# Mutational analysis of a minibinder against ribosomal protein bS6

The starting design was a 68-residue minibinder that laid its second helix across the β-strands of small ribosomal subunit protein bS6 from Verrucomicrobiota. All structures and effects described here came from structure prediction, and no binding was measured.

Target sequence: MKRYEGLFILNGSITKEDTIKEVIEKITQEIIAVGGRVETIQKMDKRPFARVANKKHTSGYYVNFVFECQPTVLANLRNKFAFDEQIFRIIFTCASKKSLAVANEEKQKQ

Starting binder sequence: SSAIEELVAKYRRIFEKIRASPDGVVVEDDDEGGVVVRPNKPSPDARAFALEALAPLYLWRLRRLLSQ

Here is the predicted structure of the unmutated complex.
Amino acid sequence: MKRYEGLFILNGSITKEDTIKEVIEKITQEIIAVGGRVETIQKMDKRPFARVANKKHTSGYYVNFVFECQPTVLANLRNKFAFDEQIFRIIFTCASKKSLAVANEEKQKQ
Amino acid sequence: SSAIEELVAKYRRIFEKIRASPDGVVVEDDDEGGVVVRPNKPSPDARAFALEALAPLYLWRLRRLLSQ
Repeated sequence: MKRYEGLFILNGSITKEDTIKEVIEKITQEIIAVGGRVETIQKMDKRPFARVANKKHTSGYYVNFVFECQPTVLANLRNKFAFDEQIFRIIFTCASKKSLAVANEEKQKQ
Repeated sequence: SSAIEELVAKYRRIFEKIRASPDGVVVEDDDEGGVVVRPNKPSPDARAFALEALAPLYLWRLRRLLSQ
């Protein structure tokens, strides 16, 4: 298990909060389905793109997920969203390890 | 302060790796806690978009740490 951050850029045409919540839940369930675990969800609001390369997409809703999964399933997770019209882009990065988390990592419960 | 230093170091490394990568960027994970950057859909502007998207995330996280 490794900690990752996934920056999910949702389709800017999504304006209703309930729809955003539904997409967030869908992403959460897909992470769980590949054996992962969601740690934190950080909503960053709608932001215009500095460069408009696609006429359909001039803005996006940014949501950052901090989650754990096996490194080997990360490509599968990305591919599950490849055909999702609600998710414009995904960028994965490695998450920093928490200070002192090594001492409690195996015993930590929610 | 330590959390801020970790955040700065993480994003400095990420941005350096992306800038050094070709267009259509794939930056792999390594044993030293490297960066995984994969666009959801291939694009000739994938590197530029990754930098553009990650900079606001970095600043948003930095602002939250500074306000604690």

Along binder helix 2, Phe49 rested against target Ile9, Phe49, Phe88 and Arg89, Leu54 against target Ile91 and Thr93, and Leu57 and Trp60 against target Met44. Binder Lys10, in helix 1, and Arg61, in helix 2, each formed a salt bridge with target Glu5. The loop between the helices made backbone hydrogen bonds to target Ile90 and Thr93. This design was the first template, the best design so far, from which each mutant was made and against which it was judged.

## Arg38Gly

Arg38Gly left predicted binding essentially unchanged. It removed a positive charge in the binder loop that had lain near target Arg78, but the mutant could not be placed reliably, so its contacts were uncertain. The template was kept.

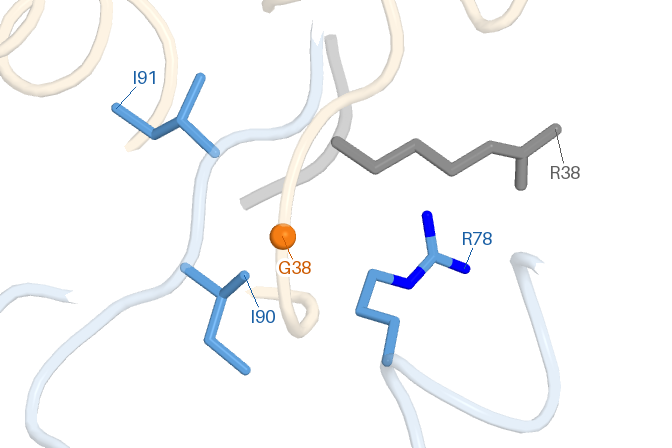
Arg38Gly near target Arg78, Ile90 and Ile91, with the old side chain in gray, the new in orange and target residues in blue. Throughout, dashed lines are the polar contacts of just the one model drawn; the description keeps to bonds found in a majority of the models.

## Asn40Phe, Trp60His and Arg61Val

Together, Asn40Phe, Trp60His and Arg61Val reduced predicted binding and were discarded. In the template, loop residue Asn40 hydrogen-bonded to the backbone of target Ile87 and Ile90, Trp60 covered target Gln42 and Met44, and Arg61 paired with target Glu5. No dependable pose emerged, and the loss could not be assigned to one mutation.

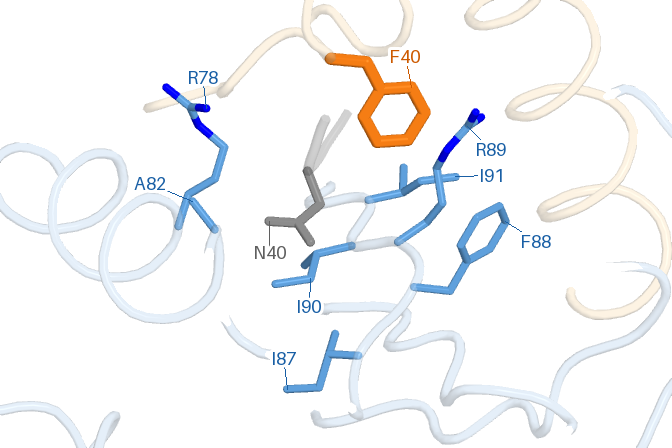
Asn40Phe, with the mutant laid onto the template pose, near target Ile87, Arg89 and Ile90.

## Arg61His

Arg61His improved predicted binding and entered the template. The helix 2 salt bridge to target Glu5 became a hydrogen bond, with packing on that residue preserved. The shorter, less flexible histidine may have engaged the carboxylate at a lower cost in conformational freedom.

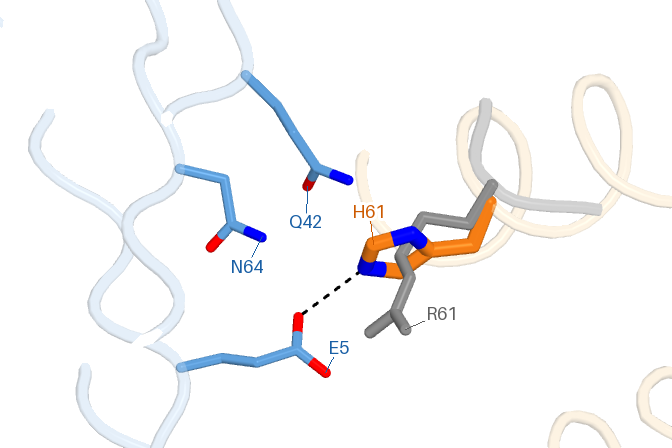
Arg61His beside target Glu5, Gln42 and Asn64.

## His61Glu

His61Glu was predicted to be deleterious, so histidine stayed. The hydrogen bond to target Glu5 gave way to neighbouring negative charges, which probably repelled each other. Binder Lys10 also lost its hydrogen bond to the backbone of target Cys94.

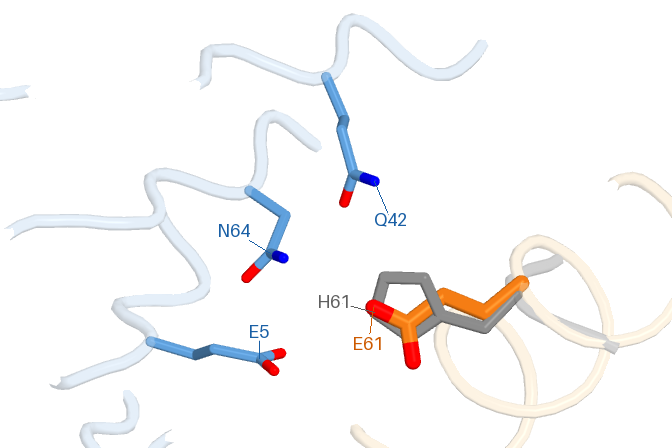
His61Glu beside target Glu5, Gln42 and Asn64.

## Val35Ser, Glu52Phe and Leu57Ser

Combining Val35Ser, Glu52Phe and Leu57Ser caused a large predicted loss, and the mutant, which had no reliable pose, was dropped. Loop residue Val35 had only grazed target Cys94. In helix 2, Glu52 had hydrogen-bonded to the backbone of target Ala50 and Arg51, and Leu57 had packed against target Leu7, Met44 and Asn64. Phenylalanine cannot make those side-chain bonds and serine offers little nonpolar surface, so either could have contributed.

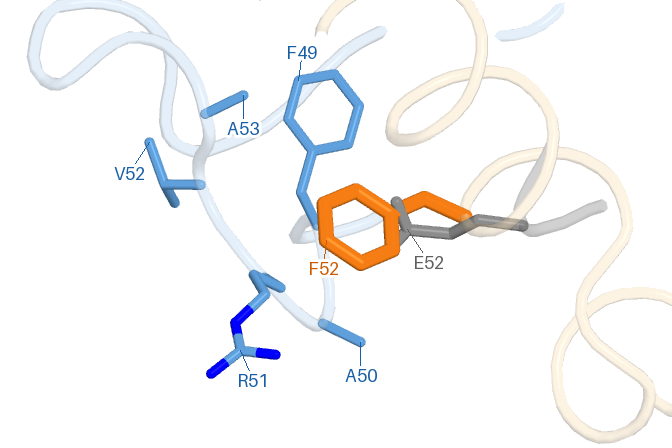
Glu52Phe beside target Phe49, Ala50 and Arg51.

## Arg38Asp

Arg38Asp was predicted to be neutral and was not adopted. The aspartate formed a salt bridge with target Arg78, and the binder loop gained backbone hydrogen bonds to target Phe92 and Cys94, while binder Ala48 lost contact with target Arg51. Taken with the glycine result, this suggested that charge at position 38 mattered little.

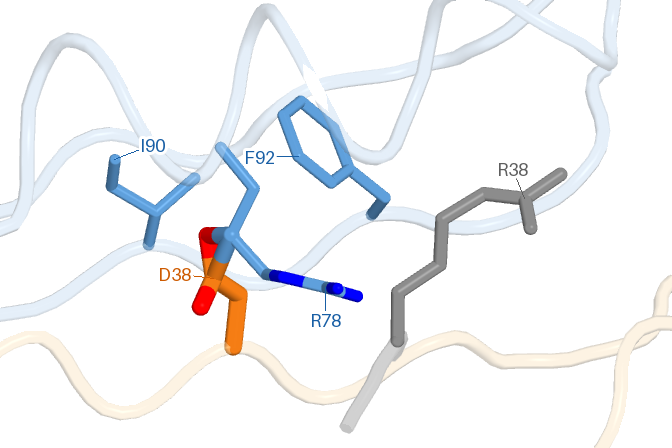
Arg38Asp, with the old binder laid onto the new pose, near target Arg78, Ile90 and Phe92.

## Ala50Pro

With Ala50Pro, predicted binding was sharply reduced, and alanine was retained. It had made only slight contact with target Ile91, and the mutant could not be confidently positioned. Proline lacks a backbone amide hydrogen and may have distorted helix 2 or crowded the site.

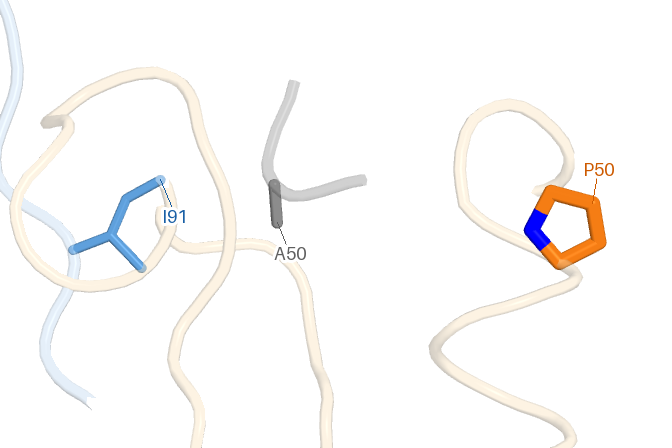
Ala50Pro, with the mutant laid onto the template pose, near target Ile91.

## Glu6Arg

Glu6Arg made no appreciable difference to predicted binding, and the template stood. Neither side chain at this helix 1 position held a consistent contact with the target, which probably explained why the charge reversal was tolerated.

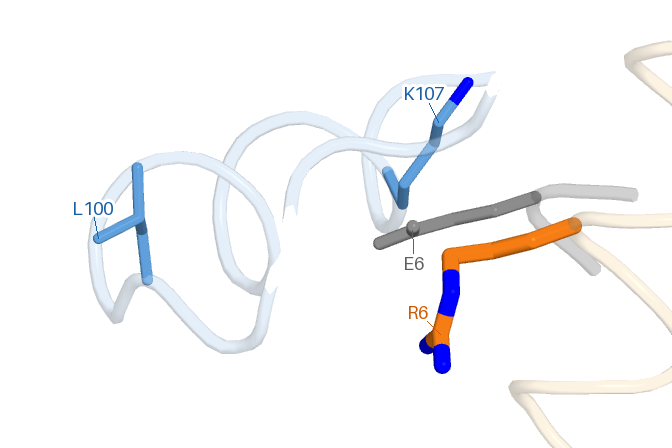
Glu6Arg with target Leu100 and Lys107.

## Leu54Arg

Leu54Arg was predicted to be strongly deleterious and was rejected. The helix 2 leucine had lain against target Ile91, and the mutant yielded no trustworthy pose. Placing a charge on this nonpolar patch was the likely cost.

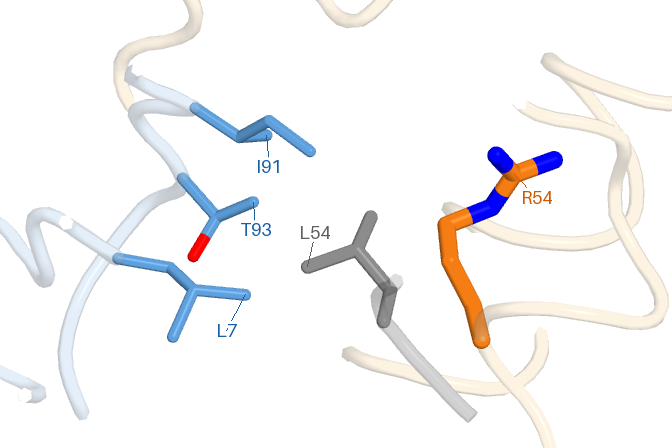
Leu54Arg, with the mutant laid onto the template pose, near target Leu7, Ile91 and Thr93.

## Leu54Met

After Leu54Met, predicted binding was about the same, and leucine remained. Methionine preserved the packing against target Ile91, consistent with a need for hydrophobic character more than an exact shape. Elsewhere, binder Pro56 gained contact with target Tyr62, and binder Ala48 parted from target Arg51.

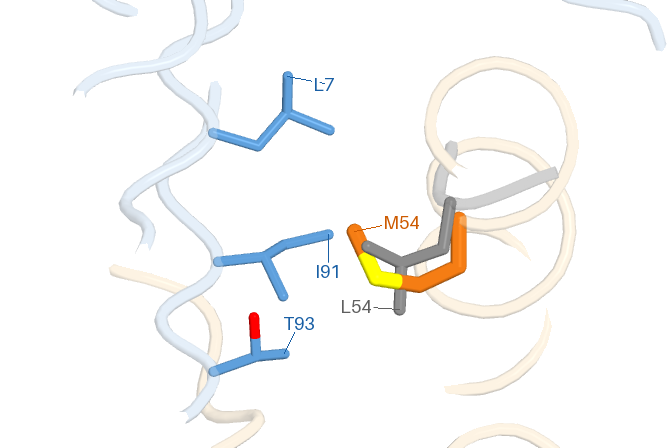
Leu54Met beside target Leu7, Ile91 and Thr93.

## Lys10Gln, Pro56Asn and Trp60Phe

Lys10Gln, Pro56Asn and Trp60Phe together produced a large predicted gain and were carried forward. In helix 1, Gln10 gave up the salt bridge to target Glu5, kept the hydrogen bond to the backbone of target Cys94 and touched target Ser96. In helix 2, Asn56 retained contact with target Arg47 and added a hydrogen bond to target Tyr62, while Phe60 covered target Gln42 as well as Met44.

The interface also spread along a target helix, where binder Leu7, Arg64 and Gln68 reached target Ser99, Ala103 and Val102, respectively, although binder Glu52 lost its hold on target Arg51. Removing a proline from helix 2 may have helped, but no mutation was tested alone.

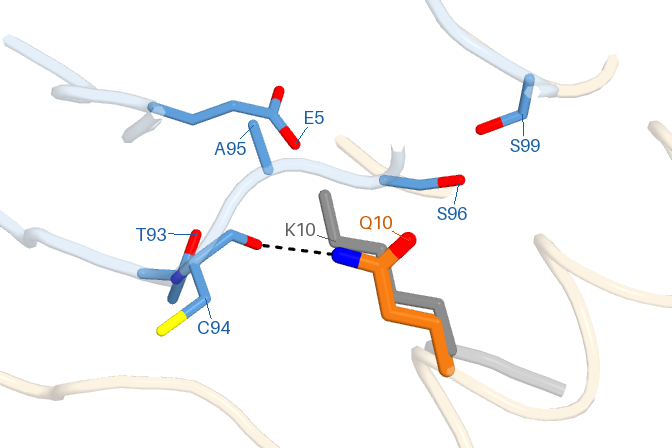
Lys10Gln near target Glu5, Cys94 and Ser96.

## Val35Arg

Val35Arg resulted in a predicted loss and was not kept. The loop valine had lightly brushed target Tyr4, Leu74 and Phe92 through Cys94, whereas arginine found no stable partner. Binder Leu7 and Leu65 lost contact with target Ser99, as did binder Gln68 with target Val102. A long, charged side chain may have been unsuited to the valine's largely nonpolar surroundings.

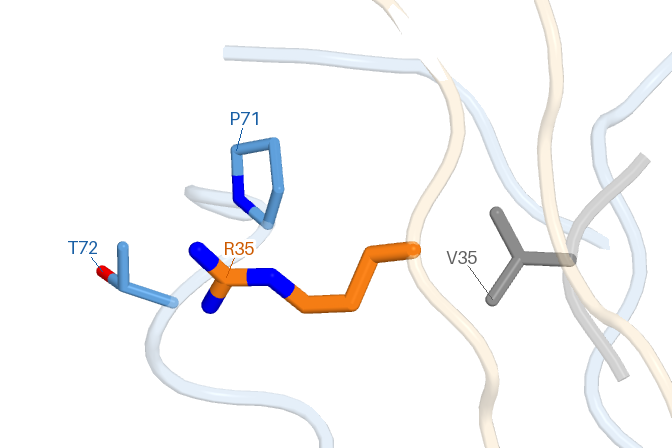
Val35Arg, with the old binder laid onto the new pose, shown with target Pro71 and Thr72.

## Arg64Asn

Arg64Asn was neutral in the prediction, leaving the template as it was. The helix 2 arginine had hydrogen-bonded to the backbone of target Ala103, while asparagine made no lasting contact. Other binder contacts with target Lys98 and Ser99 also disappeared, suggesting that these interactions contributed little in this template.

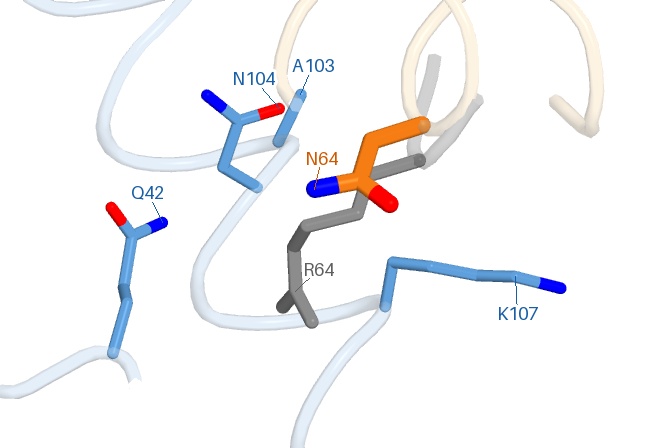
Binder Arg64Asn with target Gln42, Ala103, Asn104 and Lys107.

## Arg64Val

Arg64Val also left predicted binding unchanged and was set aside. Contact with target Ala103 was again lost, along with some packing on target Glu5 and Ser99, while binder Val37 met target Ile91. Tolerance of both polar and nonpolar replacements implied that the arginine was dispensable.

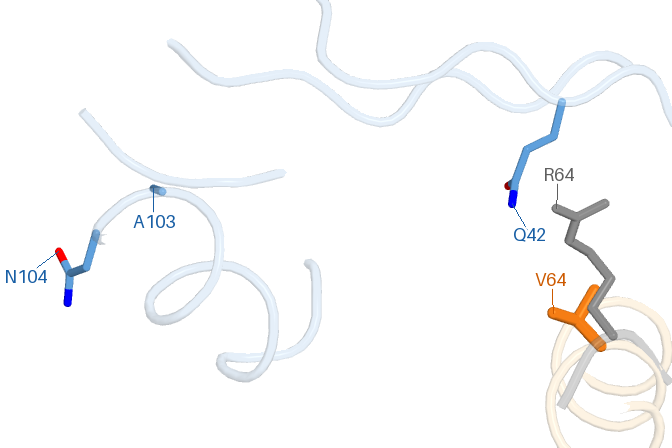
Binder Arg64Val with target Gln42, Ala103 and Asn104.

## Val36Ile, Leu54Asn and Leu57Val

The mutant carrying Val36Ile, Leu54Asn and Leu57Val showed greatly reduced predicted binding and was discarded. Its pose was uncertain. In the template, loop residue Val36 scarcely reached target Phe92, whereas Leu54 packed against target Ile91 and Thr93, and Leu57 against target Leu7, Met44 and Asn64. Making one leucine polar and shortening the other plausibly eroded the hydrophobic face of helix 2, although the effects were not separated.

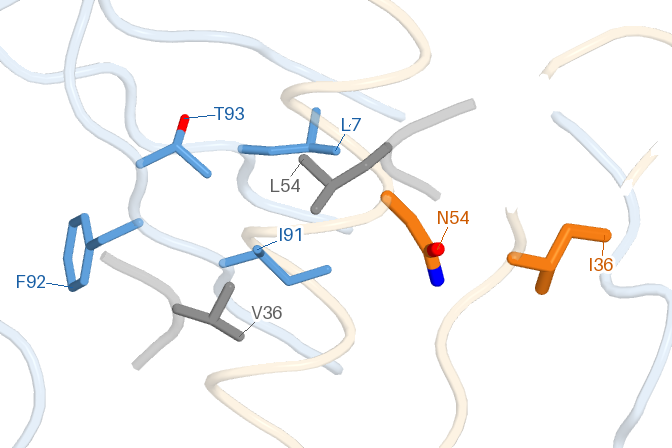
Val36Ile and Leu54Asn, with the mutant laid onto the template pose, near target Leu7, Ile91, Phe92 and Thr93.

## Pro39Leu

Pro39Leu was predicted to be beneficial and joined the template. The loop proline had only skimmed target Arg78, Arg89 and Ile90, whereas leucine packed against target Ile91, probably extending the hydrophobic cluster around binder Leu54. Helix 1 contacts also shifted: Ala3 met target Glu106 and Glu6 hydrogen-bonded to target Ser99, while Leu7 left target Ser99 and Gln10 left target Cys94 and Ser96.

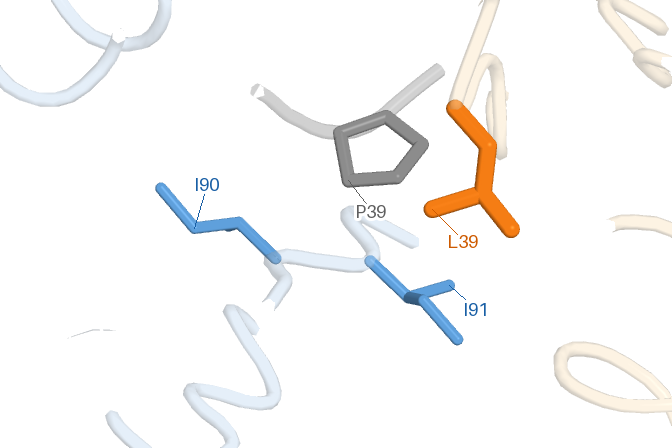
Pro39Leu, with the old binder laid onto the new pose, near target Ile90 and Ile91.

## Ala50Arg

Ala50Arg brought a large predicted loss and was not retained. Arginine packed against target Ile91, which alanine had hardly touched. Binder Ala3 and Glu6 lost their contacts with target Glu106 and Ser99, while binder Gln10 and Ile14 engaged target Cys94 and Thr93. Together with the proline result, this suggested that position 50 needed a small, uncharged residue compatible with helix 2.

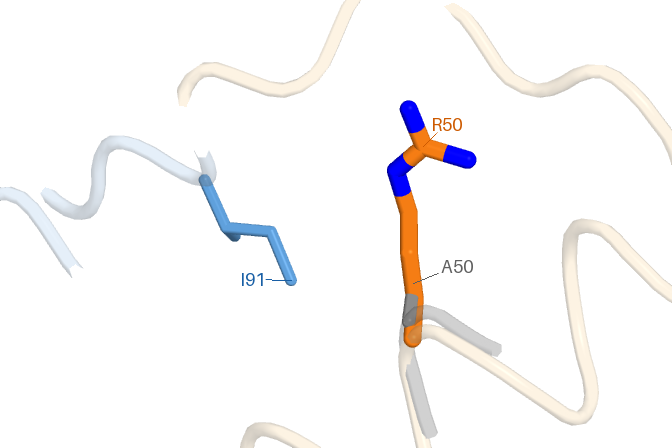
Binder Ala50Arg beside target Ile91.

## The resulting design

The best design carried Lys10Gln, Pro39Leu, Pro56Asn, Trp60Phe and Arg61His. Its predicted binding was greatly improved over the start, and its interface was modelled with confidence.

Final binder sequence: SSAIEELVAQYRRIFEKIRASPDGVVVEDDDEGGVVVRLNKPSPDARAFALEALANLYLFHLRRLLSQ

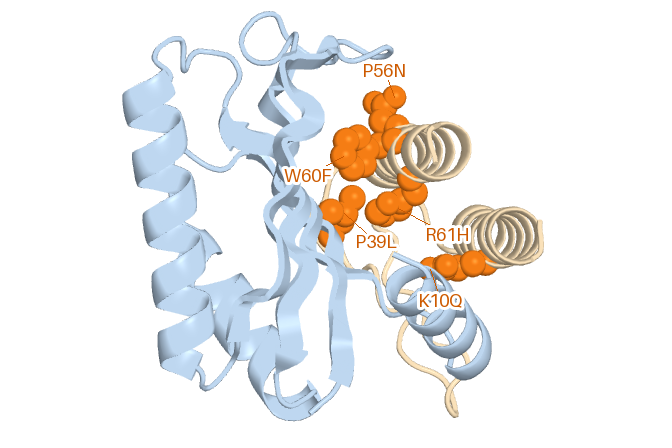
The whole final complex, with the target in pale blue, the binder in pale orange and side chains that differ from the start as orange spheres.

Overall, the predictions favored a hydrophobic binder face over the target strands. Around target Ile91, this meant leucine at binder position 39, leucine or methionine at 54 and a small alanine at 50. Binder Phe49, Leu57 and Phe60 completed the face, although their individual contributions were not isolated. At its edge, histidine at 61 was preferred opposite target Glu5. Binder Glu52 and Asn56 supplied hydrogen bonds to the target's Ala50 backbone and Tyr62, but support for them, as for Gln10, came only from combined mutations.

The predictions disfavored arginine at binder positions 35, 50 and 54, proline at 50, and glutamate at 61. Positions 6, 38 and 64 tolerated the substitutions tried in their respective templates, and adding a salt bridge to target Arg78 brought no predicted gain.